# Editing a nanobody against a Chloroflexota nucleotidyltransferase domain

The nanobody covered a mixed surface on its target, a nucleotidyltransferase domain-containing protein from Chloroflexota. Helices offered two phenylalanines, strands supplied an isoleucine, a tyrosine and a serine, and a pair of aspartates formed an acidic patch. All structures, gains, losses and neutral effects described here were computed rather than measured.

Target sequence: MVASQVELATKIDDFVYRLRSAVRVELVILYGSHARGKANEWSDIDIAVVSPEFEGKSAFEVQEIIARSTVGRAYRISPIGYPSSEYHNPRRHPFLGEIIRTGRVVYEARRD

Starting nanobody: EVQLVESGGGLVQAGGSLRLSCVASGITLSLFPNAWYRQPPGNERDWVATIKNHRPMYADSVKGRFTVSRDNAKNTLYLQMNSLEPEDTATYYCWDYAVAIWGQGTLVTVSS

Predicted complex (target, then binder):
């Protein structure tokens, strides 16, 4: 892992650590320019956050939960939340589907 | 009342161009990711492009030919389609993350 990849992983891990204090996180997927290896120092870190606790919540509620959990950090992390059912349901979820197809899982809750 | 209204479709020769528009009312497009989808005759809806935090993302099949953009003052999402191919024939829909609704669609037919 190159030095810039270590810094990226550290930022994502810190973000996920803080978020997990507020919600149960099933997994996090890195996508966009960082997942494709084409990011520069000004590129946003695009992540999708999957949680069972986002079920039944509006987009505003989901993004508010994420924002509250990560206040005070000057990262270029650009998170978007999805309920676990959208991730696991074979229903058509075009943007999330593309994130899954092209992205990289960077956090996953322990499996048994 | 929340509405998404697509327009700009029509019949065009292969190699031609069209610009689609999606005017939103009842919601503010700039608050959440917006997307274009298309449904070819007799097929499922497929993801075309997404704009998130002013950054576009594209399906591989349209990269370099299509450009998604948004005019926040007009609350309007655009899709500029260049170098059109018969395989681009479909009904095109816009979508917004916050309300997960579909517009009525606008038909694009590309003749050889």
């Amino acid at each position: 892992m190159v030095a810039s990849q270590v810094e990226l992983a550290t930022k994502i891990d810190d973000f996920v650590y803080r978020l997990r204090s507020a919600v149960r996180v099933e997994l996090v997927i890195l996508y966009g320019s960082h997942a494709r290896g084409k990011a520069n120092e000004w590129s946003d870190i695009d992540i999708a956050v999957v949680s069972p606790e986002f079920e039944g919540k509006s987009a505003f509620e989901v993004q508010e939960i994420i924002a509250r959990s990560t206040v005070g950090r000057a990262y270029r992390i650009s998170p978007i939340g999805y309920p676990s059912s959208e991730y696991h349901n074979p229903r058509r979820h075009p943007f999330l589907g593309e994130i899954i197809r092209t992205g990289r899982v960077v956090y996953e809750a322990r499996r048994d | 009342e929340v509405q998404l209204v697509e327009s700009g479709g029509g019949l065009v020769q292969a190699g031609g161009s069209l610009r689609l528009s999606c005017v939103a009312s009842g919601i503010t497009l700039s608050l959440f990711p917006n997307a274009w989808y298309r449904q070819p005759p007799g097929n499922e809806r497929d993801w075309v492009a997404t704009i998130k935090n002013h950054r576009p993302m594209y399906a591989d099949s349209v990269k370099g030919r299509f450009t998604v953009s948004r005019d926040n003052a007009k609350n309007t999402l655009y899709l500029q389609m260049n170098s059109l191919e018969p395989e681009d024939t479909a009904t095109y829909y816009c979508w917004d993350y916050a309300v997960a609704i579909w517009g009525q669609g606008t038909l694009v037919t590309v003749s050889s």

Residues are numbered sequentially along each chain, without an antibody numbering scheme. Each variant was made from the best design so far, called the template. Edits came in groups, so their individual effects could at most be inferred.

## 1. Arg55 to Asp, Tyr97 to Pro, Ala98 to Gly

These edits were predicted to be damaging, and the variant had no reliable pose. In the template, CDR2 Arg55 formed salt bridges with target Asp44 and Asp46, which an aspartate would probably repel. CDR3 Tyr97 lay against target Ala59, Ile80 and Tyr82 and hydrogen-bonded to the Gly81 backbone, a role proline could hardly fill. Binder Ala98 only grazed target Ala59.

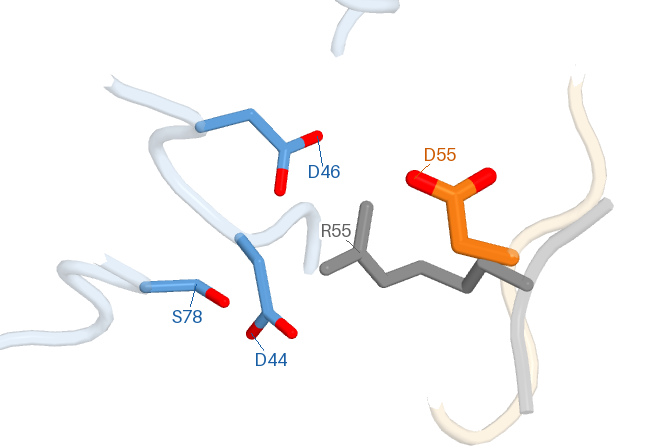
Arg55 to Asp, laid onto the earlier pose near target Asp44 and Asp46, with the old side chain gray, the new one orange and target residues blue. Dashes in these pictures mark polar contacts in a single prediction; the text counts only contacts that most of the models share.

## 2. Leu31 to Arg, Lys52 to Leu, Ala98 to Lys

The calculation disfavored this variant and could not place it confidently. CDR2 Lys52 had paired with target Asp46 and hydrogen-bonded to target Tyr31 and Ser78, which a leucine side chain cannot do. The other edits put charges where the binder had met nonpolar target residues, Phe60 and Ala59.

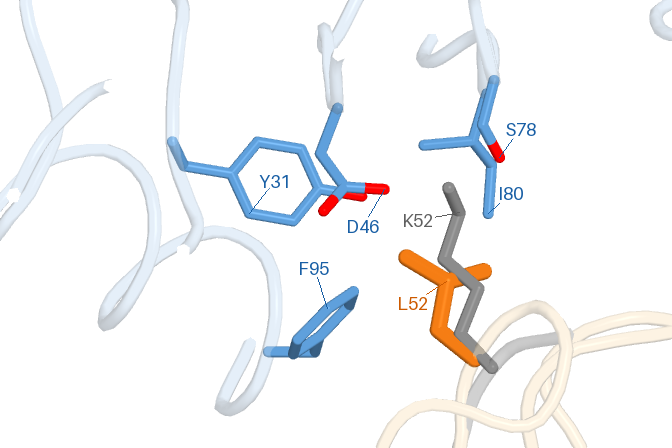
Lys52 to Leu, laid onto the earlier pose near target Tyr31, Asp46 and Ser78.

## 3. Lys52 to Arg, Tyr97 to Phe, Ala98 to Asn

This combination scored below the template, with an uncertain pose. Arginine kept the charge, but its broader tip may have fitted poorly between target Asp46 and Ser78. Phenylalanine lacked the hydroxyl that presumably bonded to target Gly81.

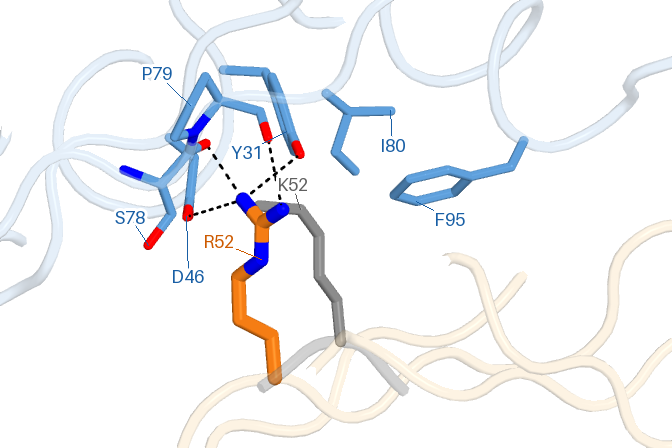
Lys52 to Arg beside target Tyr31, Asp46 and Ser78.

## 4. Pro33 to Val, Arg55 to Leu, Tyr97 to Lys

The modelled interaction got weaker, and no dependable pose emerged. CDR1 Pro33 had rested on target Ile80, and replacing it may have loosened the loop. The binder also gave up Arg55's charge at the acidic patch and Tyr97's ring beside target Tyr82.

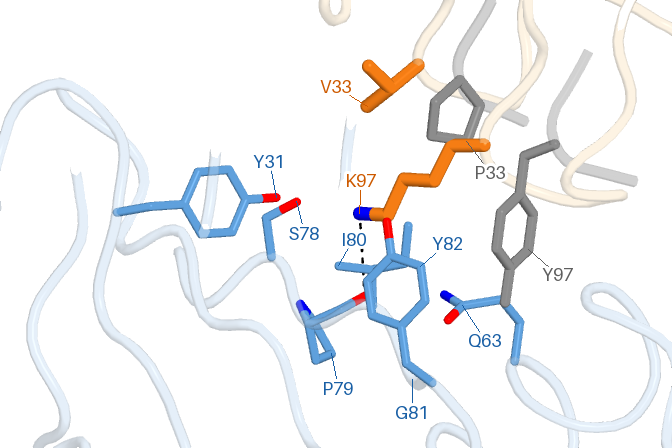
Tyr97 to Lys and Pro33 to Val near target Ile80, Gly81 and Tyr82.

## 5. Pro33 to Ile, Thr50 to Val, Tyr97 to Glu

These edits were predicted to be tolerated, scoring about level with the template, and were not carried forward. Binder Ile33 and Val50 preserved their predecessors' packing against target Ile80 and Phe95, respectively. Glu97 lost the bond to target Gly81 and only brushed the surface tyrosine had covered. Either the tyrosine was dispensable or the other edits compensated.

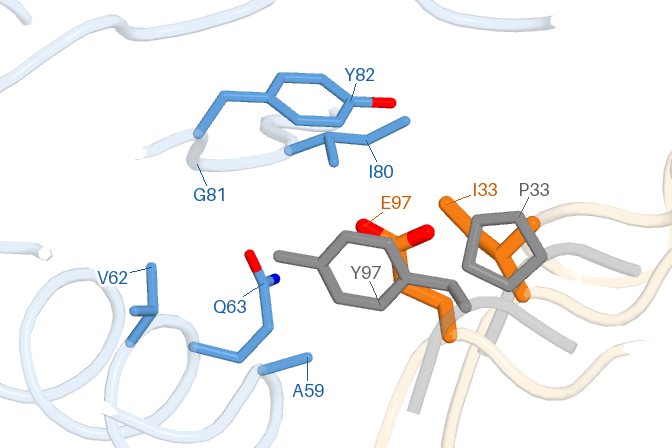
Tyr97 to Glu and Pro33 to Ile near target Ala59, Ile80 and Tyr82.

## 6. Phe32 to Trp, Arg55 to Lys, Tyr97 to Phe

This set was predicted to be harmful and left the pose unresolved, although each edit stayed within a chemical class. CDR1 Phe32 had nestled against target Ala59, Phe60 and Gln63, where tryptophan may have been too bulky. Lysine may also have spanned the target's two aspartates less well than arginine.

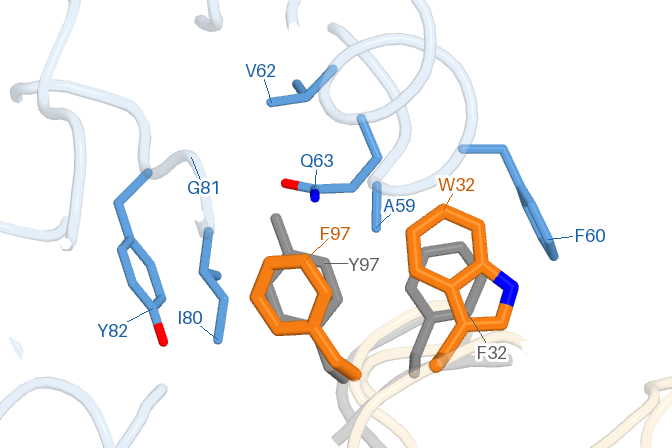
Tyr97 to Phe and Phe32 to Trp near target Ala59, Phe60, Gln63 and Tyr82.

## 7. Leu31 to Tyr, Lys52 to Arg, Tyr97 to His

The variant was disfavored by the calculation, and its new contacts could not be established. Arginine again replaced the lysine bonded to target Ser78. The larger residue near target Phe60 or the smaller ring near target Tyr82 could equally have been responsible.

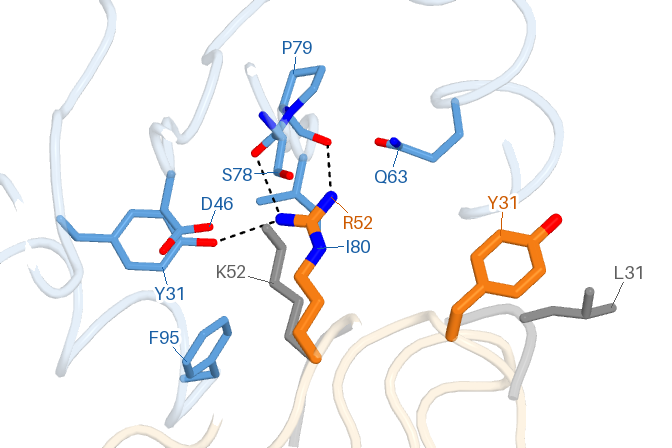
Lys52 to Arg and Leu31 to Tyr with target Asp46, Gln63 and Ser78.

## 8. Asn53 to Lys, Tyr97 to Trp, Ala98 to Val

These edits scored below the template and gave no trustworthy pose. CDR2 Asn53 had hydrogen-bonded to target Ser78. All three replacements were larger, so crowding was plausible, either there or where CDR3 met target Ala59.

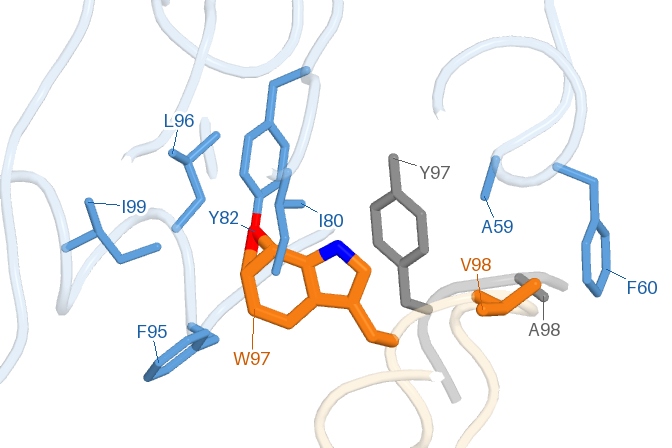
Tyr97 to Trp and Ala98 to Val near target Ala59, Ile80 and Tyr82.

## 9. Trp95 to His, Ala98 to Gly, Val99 to Ser

The modelled interaction got much stronger, and this CDR3 variant became the template. Binder Trp95 had made no lasting contact, whereas His95 hydrogen-bonded to the backbone of target Arg92 and leaned on target Pro94. Binder Gly98 and Ser99 only skimmed target Ala59 and Arg92, respectively, while Tyr97 gained packing against target His93. Smaller side chains may have let the loop settle closer.

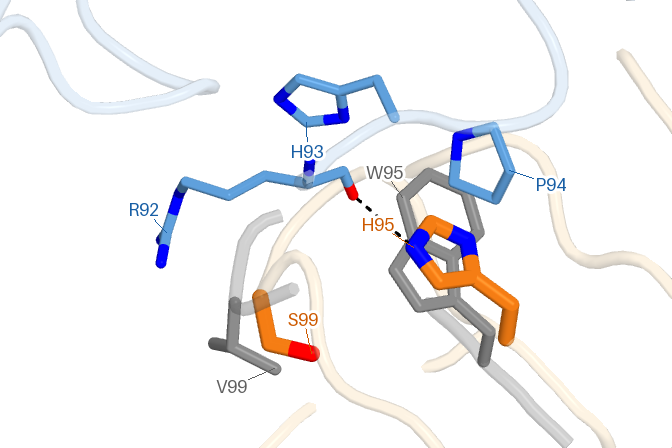
Trp95 to His and Val99 to Ser beside target Arg92, His93 and Pro94.

## 10. Leu31 to Ile, Lys52 to Ile, Arg55 to Asn

This variant was predicted to be severely damaging and could not be placed reliably. Binder Leu31 had no stable contact in the template. The likelier cause was removing both positive charges facing target Asp44 and Asp46, along with the lysine's hydrogen bonds.

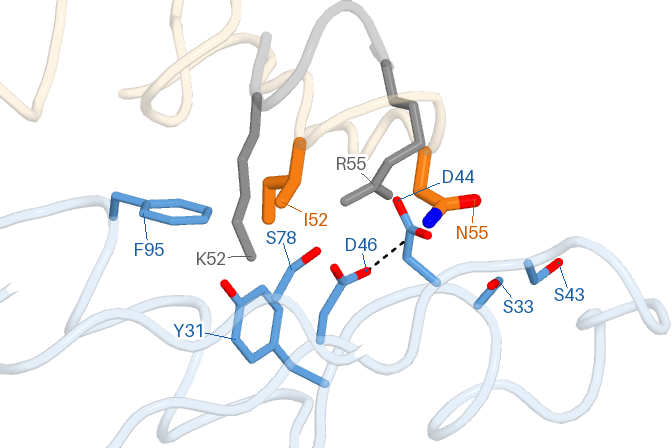
Lys52 to Ile and Arg55 to Asn near target Asp44, Asp46 and Ser78.

## 11. Arg55 to Val, Tyr97 to Arg, Ala100 to Glu

The calculation favored these edits, and all three entered the template. Binder Val55 exchanged the old salt bridges for packing against target Tyr31, Gly32 and Asp46. Arg97 kept only target Tyr82 among the tyrosine's partners but added a salt bridge to target Glu86. Glu100 lost alanine's contact with target Arg92.

The pose also shifted. Binder Pro33 and Lys52 now met target Phe95, and framework Trp47 moved from target Phe95 to Pro94. Hydrogen bonds from binder Tyr37 to target Phe95 and from Lys52 to target Tyr31 disappeared. The new packing and charge pair apparently outweighed the losses.

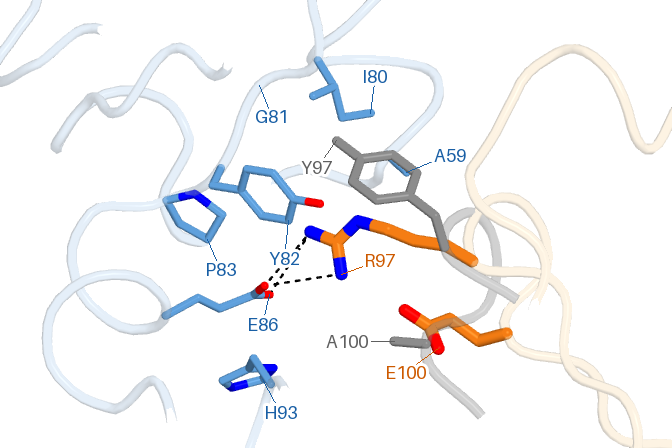
Tyr97 to Arg and Ala100 to Glu with target Tyr82, Glu86 and His93.

## 12. Leu31 to Ile, Met57 to Asn, Gly98 to Asn

The variant scored far below the template and lacked a convincing pose. CDR2 Met57 had lain across target Tyr31, Phe95, Glu98 and Ile99, a largely hydrophobic surface that short, polar asparagine would cover poorly. Binder positions 31 and 98 had made only glancing contacts, though losing glycine could also have strained CDR3.

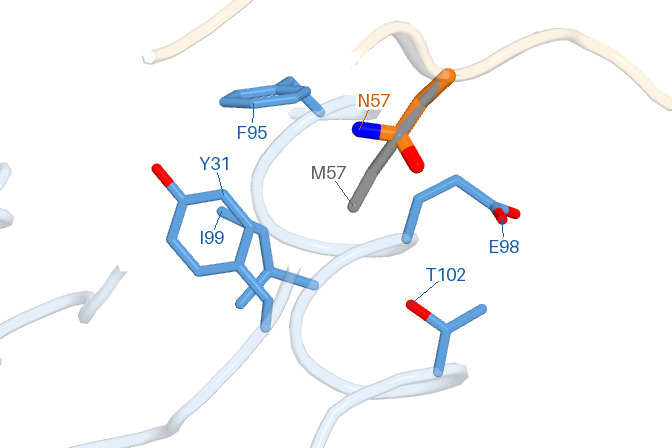
Met57 to Asn, laid onto the earlier pose near target Tyr31, Phe95, Glu98 and Ile99.

## 13. Leu31 to Met, Asn53 to Gly, Val55 to Arg

Together these edits were predicted to be very harmful. Binder Met31 packed against target Phe60, Gly53 lost asparagine's hydrogen bond to target Asp44, and Arg55 regained its salt bridges.

The pose shifted, returning binder Tyr37 and Trp47 to target Phe95 and pairing binder Glu44 with target Arg91. However, binder Pro33 and Lys52 came off target Phe95, and Met57 left target Glu98. That packing may have mattered more than the added salt bridges.

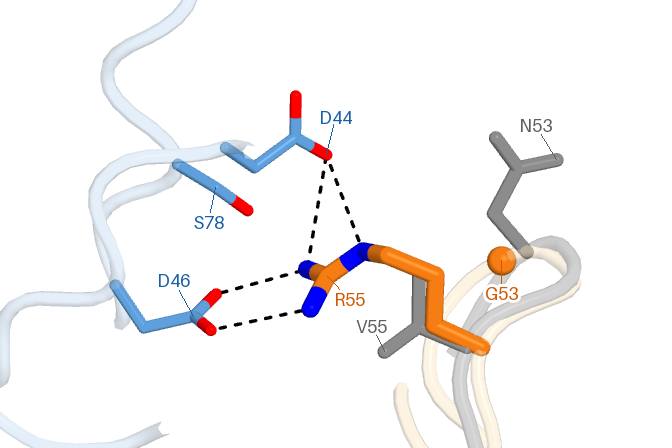
Val55 to Arg and Asn53 to Gly near target Asp44, Asp46 and Ser78, with the old binder laid onto the new pose.

## 14. Pro33 to Ala, Asn53 to Asp, Val55 to Pro

The modelled interaction became much weaker, with no clear pose. Alanine offered target Ile80 and Phe95 less surface than proline had. Binder Asp53 would probably repel target Asp44, formerly a hydrogen-bond partner, and Pro55 may have distorted CDR2.

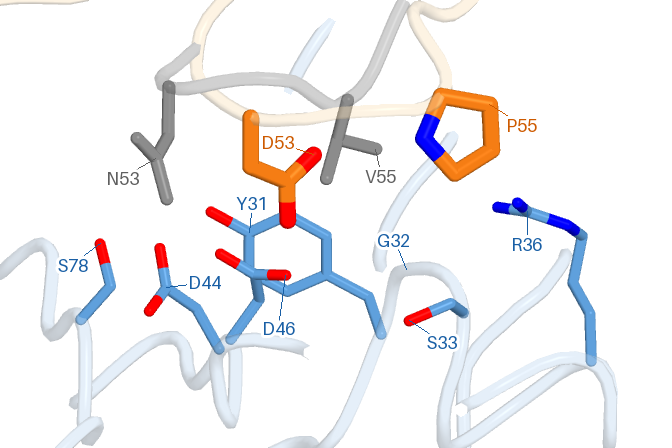
Asn53 to Asp and Val55 to Pro, laid onto the earlier pose near target Tyr31, Asp44 and Asp46.

## 15. Ser30 to Gly, Leu31 to Met, Asn53 to Gly

This variant was predicted to be advantageous and became the template. Neither glycine made a lasting contact, so the hydrogen bond to target Asp44 was lost, and Met31, like leucine, only grazed target Phe60. Framework Lys63 gained a salt bridge with target Glu98, but contacts at the edited sites did not explain the gain.

Variant 13 shared two of these edits and the same template. That points to Arg55 as its liability, although a benefit from Gly30 could also have contributed to the difference.

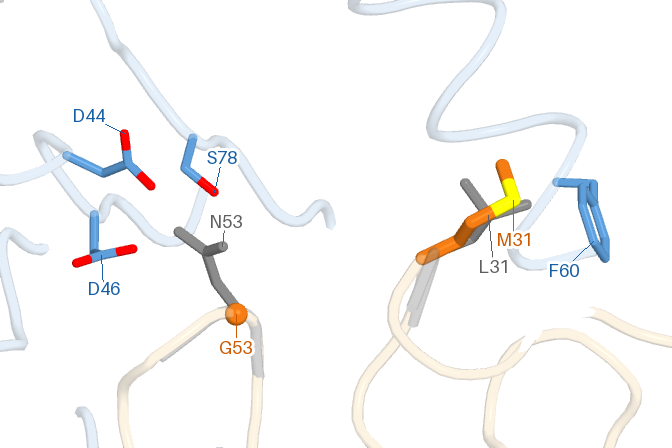
Asn53 to Gly and Leu31 to Met with target Asp44, Phe60 and Ser78.

## 16. Phe32 to Ile, Val55 to Thr, Tyr58 to His

The calculation strongly disfavored this set. Binder Ile32 still met target Ala59, Phe60 and Gln63. Thr55 lost target Gly32 but hydrogen-bonded to target Asp46, and His58, like tyrosine, only brushed target Glu98. These modest changes did not explain so large a drop, though isoleucine may have covered the helix less fully than an aromatic ring.

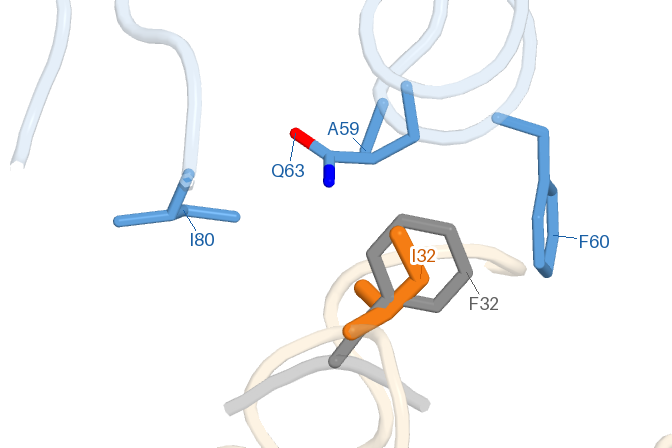
Phe32 to Ile beside target Ala59, Phe60 and Gln63.

## What this target wants from a binder

Variant 15 was the best design overall, scoring far above the start with a confidently predicted interface. It combined the edits of variants 9, 11 and 15.

Final nanobody: EVQLVESGGGLVQAGGSLRLSCVASGITLGMFPNAWYRQPPGNERDWVATIKGHVPMYADSVKGRFTVSRDNAKNTLYLQMNSLEPEDTATYYCHDRGSEIWGQGTLVTVSS

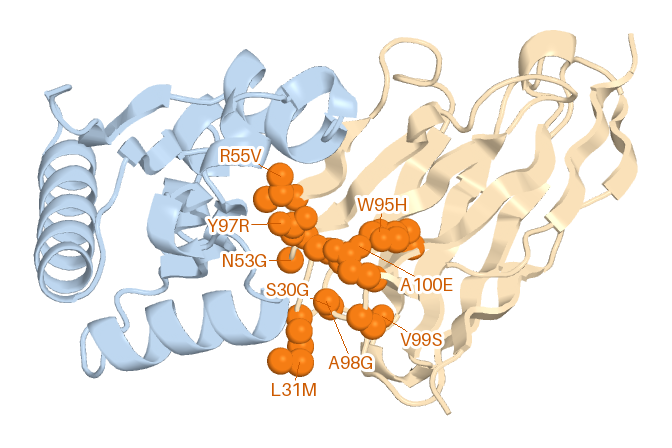
The whole final complex, with the target pale blue, the binder pale orange and side chains that differ from the start as orange spheres.

The predictions favored close packing around target Phe95, supplied by binder Pro33, Thr50, Lys52 and the long, nonpolar Met57. They also favored aromatic Phe32 against the target's Phe60 helix, while Trp47 covered target Pro94 and Glu98. Lysine suited binder position 52, combining packing with a hydrogen bond to target Ser78, and every variant replacing it scored lower.

In the final pose, the predictions favored compact, nonpolar Val55 together with positive Arg97 facing target Glu86. Binder Lys63 paired with target Glu98, though close to the like charge of target Arg101. Smaller residues at binder positions 95, 98 and 99 were favored as a group.

The disfavored combinations suggested avoiding negative charge opposite target Asp44 and Asp46, a short polar residue at binder position 57, and replacements for binder Phe32 or Lys52. They also argued against gaining salt bridges at the expense of the packing around target Phe95.